# Fitting a two-helix minibinder to a GreAB elongation factor

Our target is the transcription elongation factor GreAB from Thermodesulfobacteriota, or possibly one domain of it.

Here is the target: MDKNKLIQLIIERLESDLELSMSAAKIAHEASTNDETQPDNKYDTLSLESSYIAQGHANRAQQLRRSIDNYKNLFVRDFSNQQHVAMTALVGIEYEDETTRQLFIGPDSGGLKVFFDQYEIFVVTMESPLCKALLGKQLGDIITLGRENDQEFEIVSIY

And here is our starting binder, 63 residues long: SFKELMRDNIEFEIKKTQSQLAETAGKASSTSSKKKKDAYKAQMIALKLLIKEYEAQLRALDQ

In silico complex, binder last:
Amino acid sequence: MDKNKLIQLIIERLESDLELSMSAAKIAHEASTNDETQPDNKYDTLSLESSYIAQGHANRAQQLRRSIDNYKNLFVRDFSNQQHVAMTALVGIEYEDETTRQLFIGPDSGGLKVFFDQYEIFVVTMESPLCKALLGKQLGDIITLGRENDQEFEIVSIY
Amino acid sequence: SFKELMRDNIEFEIKKTQSQLAETAGKASSTSSKKKKDAYKAQMIALKLLIKEYEAQLRALDQ
């Protein structure tokens, strides 16, 4: 399993989102610099709101830059002799019906989904209840989680 | 189910972001500086955008 390829796919997805945010900021900025708005409450409000929207998209773009930097600087651990889930682990979980899912323990961007080696890989973050339940666990551990403890699965791989 | 597990995970991120939005709104209402108030309003929009991104992820789970 080449986790560096996985991390590069995550970075590429974040870079795509960054481009969208930067484009949206440019569009909103151009709208906010149009001084020919009509003098009524509707257009005055729209012009002011466009100014805040441009800065909002720029702020979101900056959040994405920080996430990209976090992933670029991420130290990828080798779990071949470490059997406990920690940051940068790629964790395989198996349900009772033998369906399996892959989870990557990342520093941010929880909820992100990427396709790697024909698997869907979901990013989960250290703060989330799912990740808190996984941290420190070993191969073969059974996890119970979810509303009314109705989620039960086994850790079947740690890479 | 895994969909339910991922739904709970994304809802956690939304709740966390809503708390950040509420904190930012409080700062915007309590500052007398126009420059700071405008910055907080712009940050509130960034947080609302992030919530919309998470909401889109929730909808994608149902597909």

The site has two parts. The binder's first helix lies across target strands and loops, including Tyr95, Phe122, Leu130 and Phe153. Its second follows a target helix from Tyr52 to Arg60. Every complex we discuss is a model, and every outcome is computed rather than measured.

Mutations are always in the binder, and we compare each mutant with the working design, the best one so far.

## Ile45→Pro and Tyr54→Arg

This pair is worth a look, because it is predicted to impair binding severely. Ile45 rests against the target's Tyr52, Ile53 and Gly56, while Tyr54 only grazes the target's Gly110. The mutant cannot be placed reliably. Proline probably disrupts the second helix, though we cannot exclude an effect of the arginine.

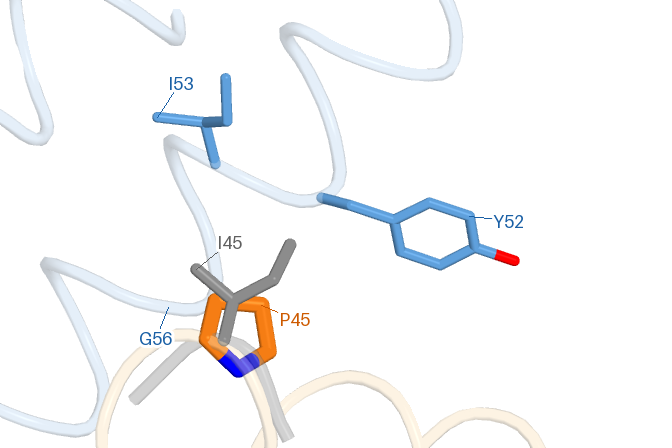
Ile45→Pro beside target Tyr52, Ile53 and Gly56, with the old side chain gray, the new one orange and target residues blue. Here and below, any dashes link polar atoms that lie close in one sampled model; the text goes by what most predictions agree on, which may be fewer bonds.

## Asn9→Glu and Phe12→Trp

The binding outlook here is likely positive. Glu9 keeps asparagine's hydrogen bond to the target's Ser128 and also reaches Leu130, lying against it and hydrogen bonding to its backbone. A carboxylate is a good partner for a backbone NH. Trp12 covers the same target stretch as phenylalanine, Glu127 to Pro129, with a larger ring. Either could help, and we carry both forward.

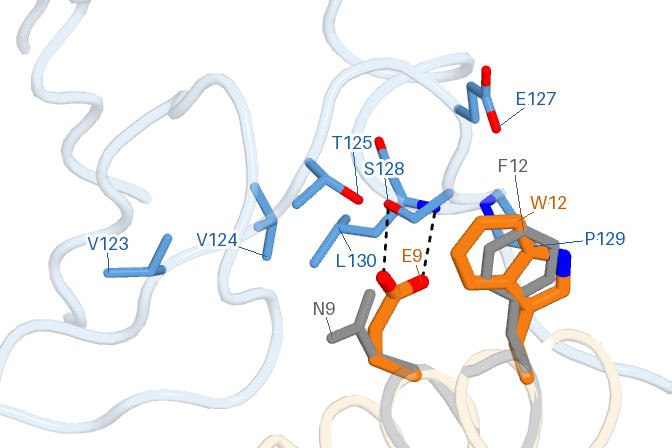
Asn9→Glu and Phe12→Trp near target Glu127, Ser128, Pro129 and Leu130.

## Ser1→Thr and Leu49→Gln

With these installed, we expect an equivalent binder. Position 1 hydrogen bonds to the target's Gln151 through its backbone, which threonine does equally well. Gln49 gives up leucine's packing on the target's His57 and only brushes His57 and Arg60, so that leucine seems to contribute little. We keep the working design.

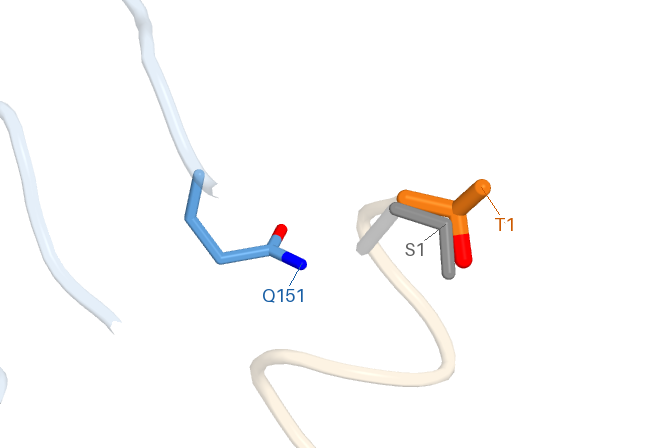
Ser1→Thr beside target Gln151.

## Phe2→Val and Leu49→Tyr

At a quick pass, these seem to hurt predicted binding badly. Phe2 nestles among the target's Ile93, Tyr95, Arg101 and Leu103. Valine keeps Tyr95 and Arg101 and meets Thr99, but loses hydrophobic Ile93 and Leu103. Tyr49 still rests on the target's His57, so the underfilled patch at position 2 is the likelier cause.

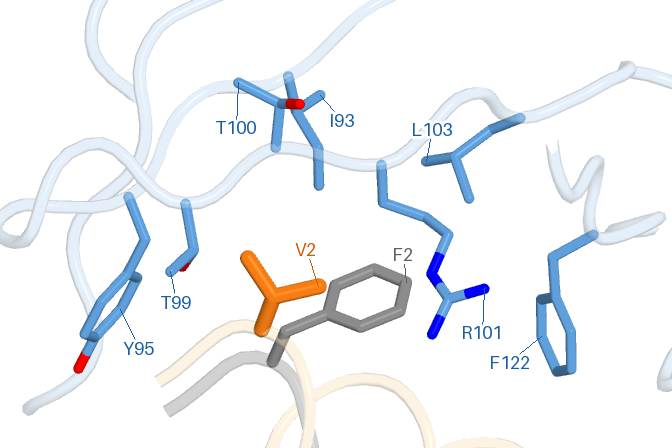
Phe2→Val among target Ile93, Tyr95, Arg101 and Leu103.

## Asp8→Glu and Glu9→Arg

These deserve a look, because they sharply weaken modelled binding. Asp8 forms a salt bridge with the target's Arg147, and Glu9 holds the target's Ser128 and Leu130. No dependable pose emerges for the mutant. Position 8 keeps its charge, so suspicion falls on arginine, which cannot accept hydrogen bonds as glutamate does.

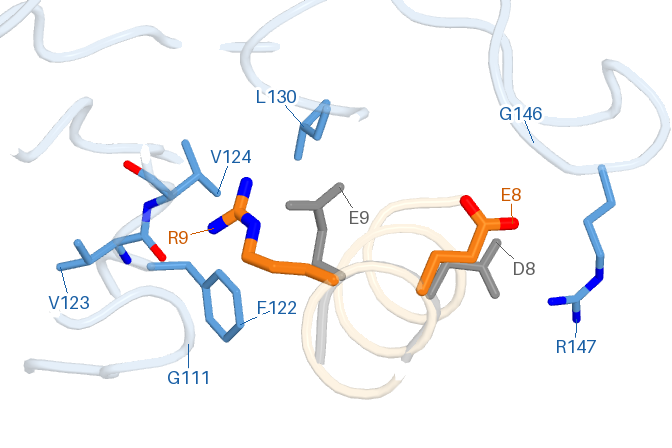
Asp8→Glu and Glu9→Arg laid onto the earlier design's pose, near target Val124, Leu130 and Arg147.

## Ala42→Phe and Leu49→Arg

The outlook for binding is likely very negative. Phe42 retains alanine's contact with the target's Gln55 and adds a backbone hydrogen bond to Asn59, while Arg49 stays on the target's His57. However, the binder's Asp38 and Lys41 both leave the target's Tyr52. The bulky ring may pry the helices apart, or Arg49 may sit poorly near the target's Arg60.

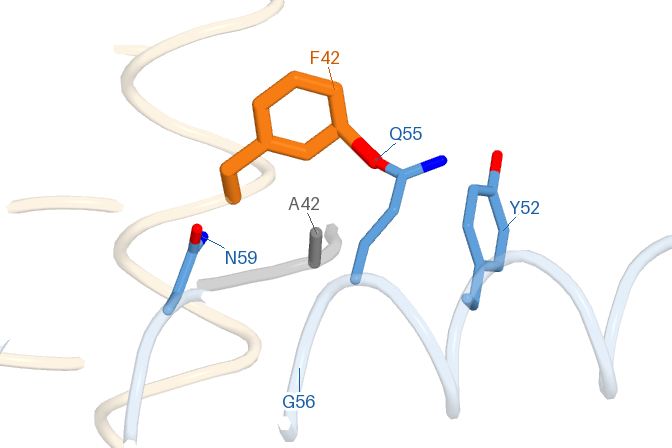
Ala42→Phe beside target Tyr52, Gln55, Gly56 and Asn59.

## Ile45→Tyr and Leu47→Tyr

With both tyrosines installed, the models give us a superior binder. Tyr45 keeps the target's Ile53 and Gly56 and trades Tyr52 for His57. Glycine has no side chain, so it plausibly leaves room for a flat ring. Leu47 has no lasting contact and Tyr47 merely skims the target's Gln63, making position 45 the likelier contributor. Both join the working design.

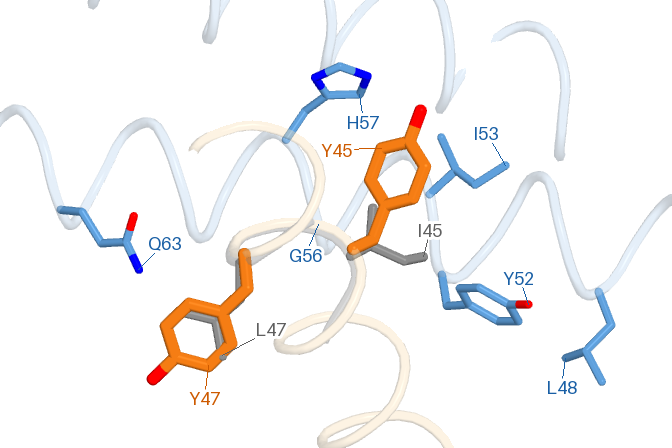
Ile45→Tyr and Leu47→Tyr along target Tyr52, Ile53, Gly56, His57 and Gln63.

## Asp38→Phe and Glu53→Ala

On first reading, this pair seems binding-neutral in the models. Asp38 is only just touching the target's Tyr52, whereas Phe38 spreads over Leu48, Ser51, Tyr52 and Gln55. Ala53 gives up the salt bridge to the target's Arg60. Gain and loss may cancel, and we adopt neither.

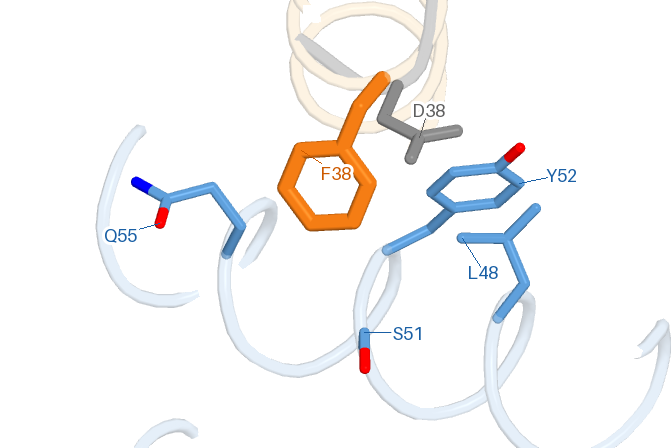
Asp38→Phe against target Leu48, Ser51, Tyr52 and Gln55.

## Leu49→Phe and Gln57→Met

This mutant merits a look, because it improves predicted binding. Leu49 lies on the target's His57 and Arg60, and Phe49 shifts to Gly56 and His57. Met57 settles onto the target's Gly111, which glutamine only brushes. The binder's Tyr45 also moves, regaining the target's Tyr52 and hydrogen bonding to its Glu49. Nonpolar side chains may suit these exposed glycines, though we cannot divide the credit. We carry both forward.

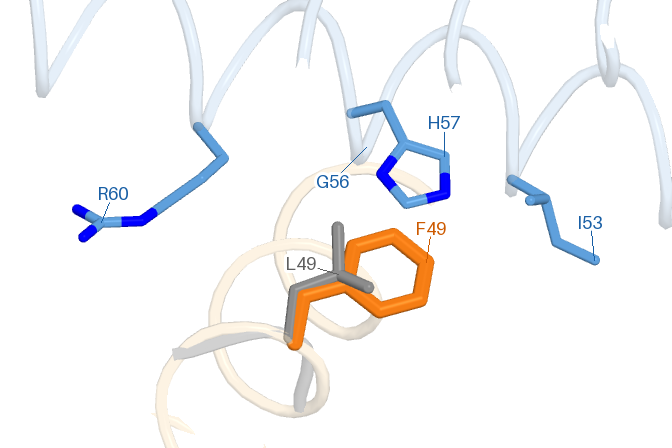
Leu49→Phe beside target Ile53, Gly56, His57 and Arg60.

## Leu5→Val and Glu9→Lys

Our binding forecast is strongly negative. Leu5 fits against the target's Leu130, Gln151 and Phe153, close to Glu9's hydrogen bonds, and the mutant finds no convincing pose. Valine may be too short, while lysine, like arginine earlier, puts a positive donor where an acceptor was.

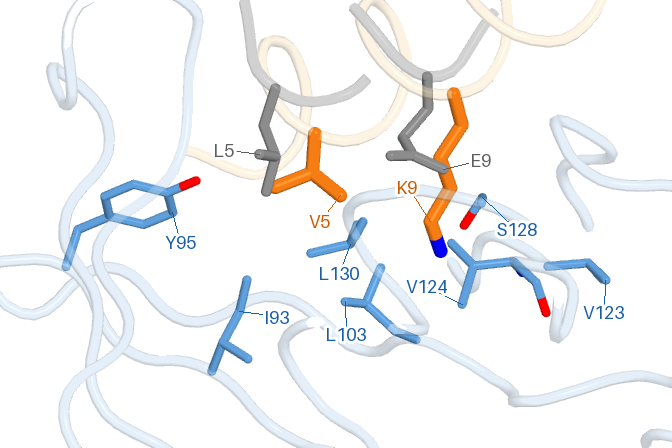
Leu5→Val and Glu9→Lys laid onto the earlier design's pose, near target Tyr95, Ser128 and Leu130.

## Ile10→Val and Glu13→Asn

With these in place, the binder should prove about equivalent in the models. Both isoleucine and valine sit at the interface's edge, by the target's Gly111. Asn13 drops the hydrogen bond to the target's Thr125, and the binder's Glu9 slips off Leu130. These losses appear tolerable, but the working design stays.

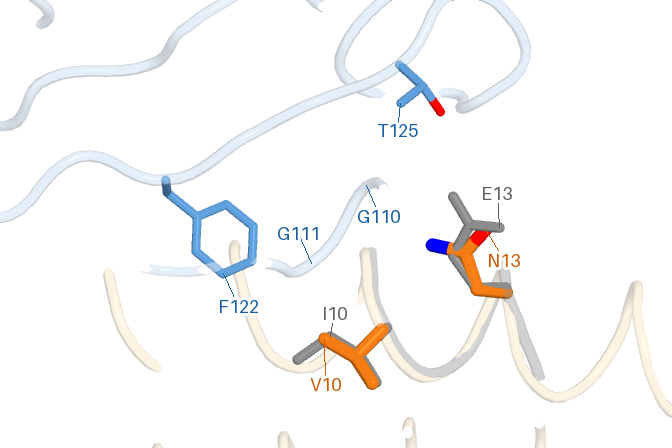
Ile10→Val and Glu13→Asn near target Gly110, Gly111, Phe122 and Thr125.

## Glu4→Asp and Glu13→Asn

A quick pass suggests no real change in predicted binding. The shorter Asp4 loses its hydrogen bond to the target's Gln151, but also escapes the like charge of Asp150. Asn13 again releases the target's Thr125 without evident cost, so that bond looks dispensable. Neither is kept.

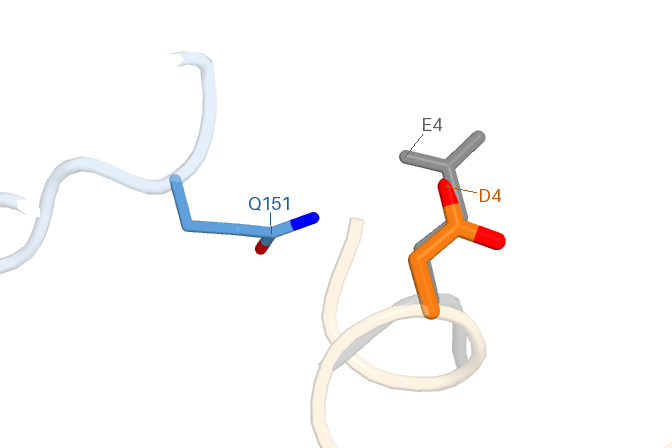
Glu4→Asp beside target Gln151.

## Leu5→Asn and Glu11→Tyr

These are worth examining, because they greatly impair computed binding. Position 11 makes no persistent contact before or after. Asn5 exchanges leucine's packing on the target's Leu130, Gln151 and Phe153 for hydrogen bonds to Tyr95 and Gln151. We infer that polar bonds cannot replace a well-fitted hydrophobic side chain here.

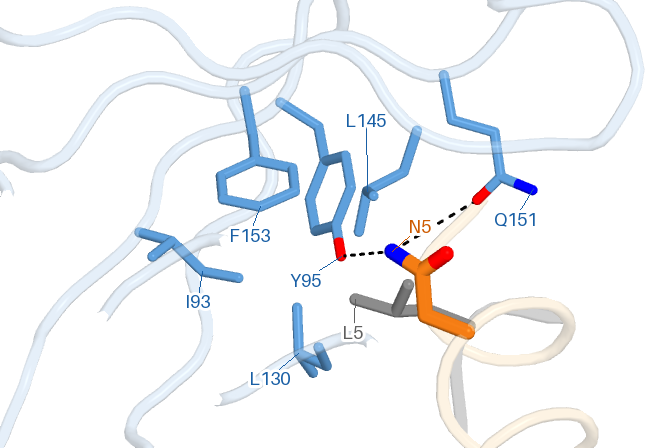
Leu5→Asn among target Tyr95, Leu130, Gln151 and Phe153.

## Met6→Phe and Gln43→Asp

The binding outlook is likely neutral. Phe6 extends methionine's contact with the target's Phe122 to Arg101 and Leu103, but the binder's Phe2 loses Leu103 and Phe122. The two rings may be competing for one surface. Asp43 preserves glutamine's hydrogen bond to the target's Asn59. The working design is unchanged.

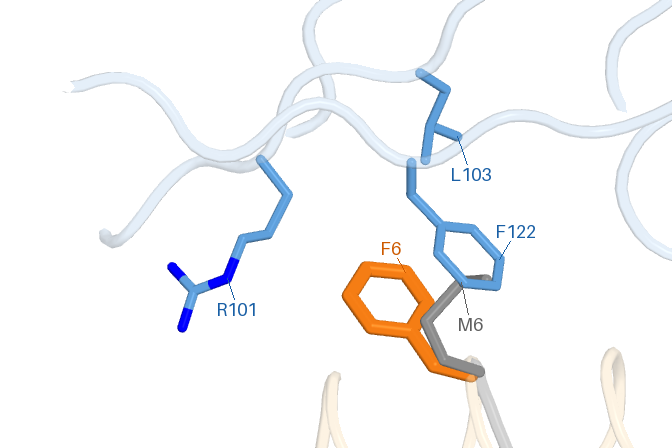
Met6→Phe against target Arg101, Leu103 and Phe122.

## Phe2→Asn and Tyr45→Leu

With this pair installed, we predict an inferior binder. Asn2 hydrogen bonds to the target's Arg101 and the backbone of Thr100, but abandons Ile93, Leu103 and Phe122. Leu45 lies on the target's Ile53 and Gly56, without tyrosine's hold on Glu49 and Tyr52. Losing either ring could account for the decline.

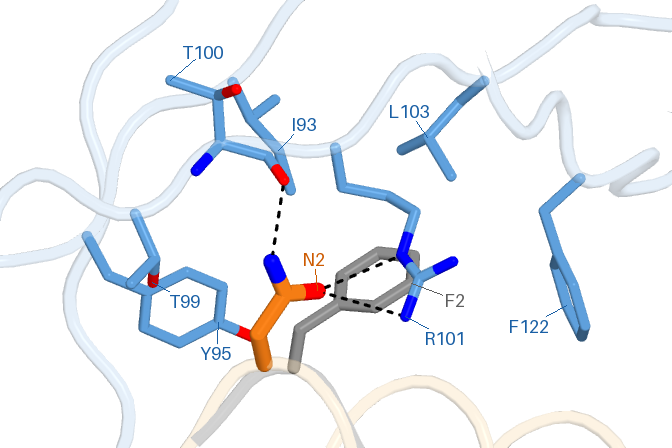
Phe2→Asn among target Ile93, Thr100, Arg101, Leu103 and Phe122.

## Tyr45→Ile and Lys52→Ala

At a glance, these seem to hurt modelled binding a great deal. The binder's position 52 stays clear of the target either way. Ile45 sits on the target's Tyr52, Ile53 and Gly56, as it did originally, but has no hydroxyl to offer Glu49. The binder's Gln43 also loses its bond to the target's Asn59. The missing tyrosine is our leading explanation.

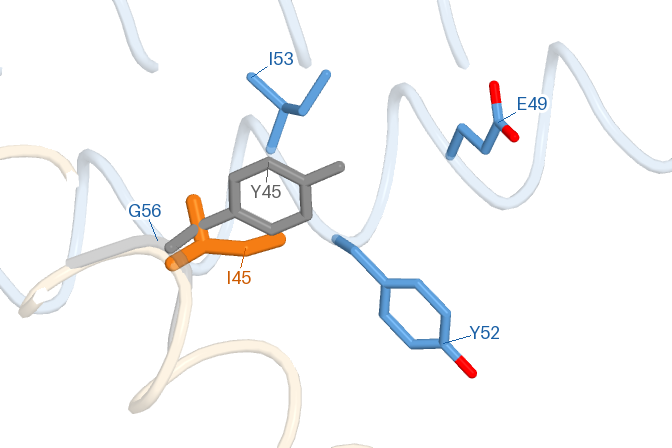
Tyr45→Ile beside target Glu49, Tyr52, Ile53 and Gly56.

## Ser1→Asp and Leu50→Met

This pair rewards a look, because it leaves predicted binding about where it is. Asp1 keeps the backbone hydrogen bond to the target's Gln151, although the binder's Glu4 loses its own. Met50 leans on the target's Arg60, which leucine only grazes, with no net benefit. We leave both behind.

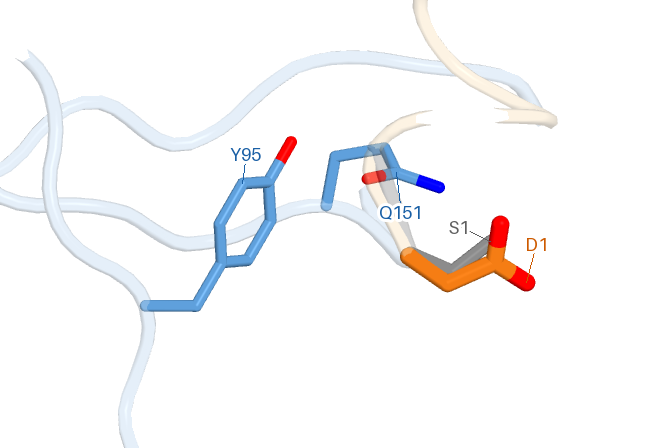
Ser1→Asp near target Tyr95 and Gln151.

## Lys36→Ser and Tyr45→Ile

The binding outlook is likely to be much poorer. Neither Lys36 nor Ser36 engages the target consistently, and Ile45 again forfeits the target's Glu49. Seeing the same large drop with two different companions, both away from the interface, strengthens the case for Tyr45.

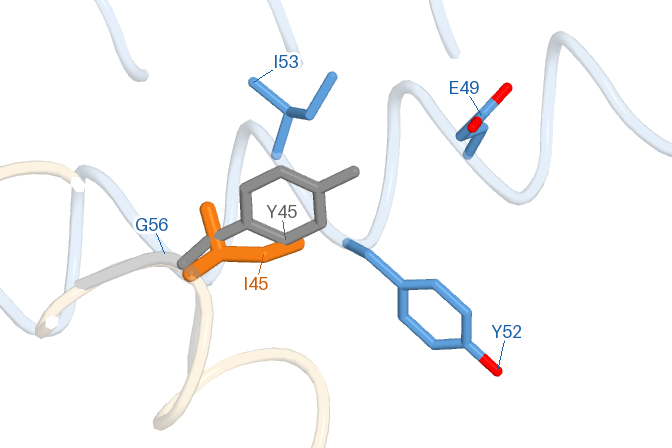
Tyr45→Ile with target Glu49, Tyr52, Ile53 and Gly56.

## Leu5→Phe and Phe49→Val

With these installed, the models point to a far inferior binder. Phe5 gains the target's Tyr95 and Leu145 but loses Leu130. Val49 scarcely reaches the target's His57, and the binder's Tyr45 slides away from the target's Glu49 and Tyr52. Phe5 may fit poorly, or Phe49 may be needed to position Tyr45.

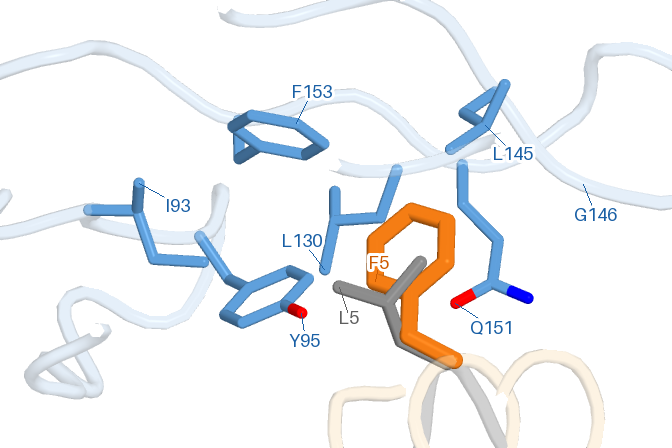
Leu5→Phe among target Tyr95, Leu130, Leu145 and Phe153.

## What this target wants

Our best design carries Asn9→Glu, Phe12→Trp, Ile45→Tyr, Leu47→Tyr, Leu49→Phe and Gln57→Met. It is predicted to bind far better than the starting design, with a confidently modelled interface.

Here is its sequence: SFKELMRDEIEWEIKKTQSQLAETAGKASSTSSKKKKDAYKAQMYAYKFLIKEYEAMLRALDQ

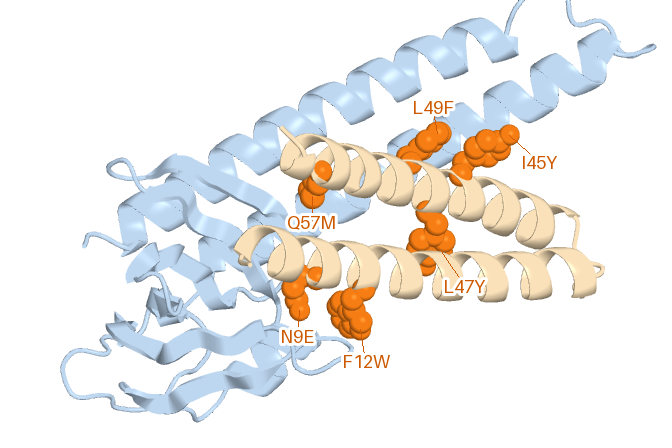
The whole final complex, with the target pale blue, the binder pale orange and side chains that differ from the start as orange spheres.

Since mutations come in pairs, our lessons about single positions are inferences. On the binder's first helix, the predictions favor a large hydrophobic ring at position 2, for the target patch around Ile93 and Leu103, and leucine at 5, against the target's Leu130 and Phe153. They favor a hydrogen-bond acceptor such as glutamate at 9, by the target's Ser128 and Leu130, with tryptophan at 12 over Pro129.

On the second helix, they favor tyrosine at 45, reaching the target's Glu49 and Tyr52, and phenylalanine at 49, over the target's Gly56 and His57. Methionine at 57 covers the target's Gly111, and position 42 is probably best kept small.

The models tolerate the changes we see at binder positions 1, 4, 6, 10, 13, 43 and 50, without rewarding them. They argue against shrinking Phe2, replacing Leu5, putting a positive charge at 9, or exchanging Tyr45 for an aliphatic side chain, and proline is best kept out of that helix.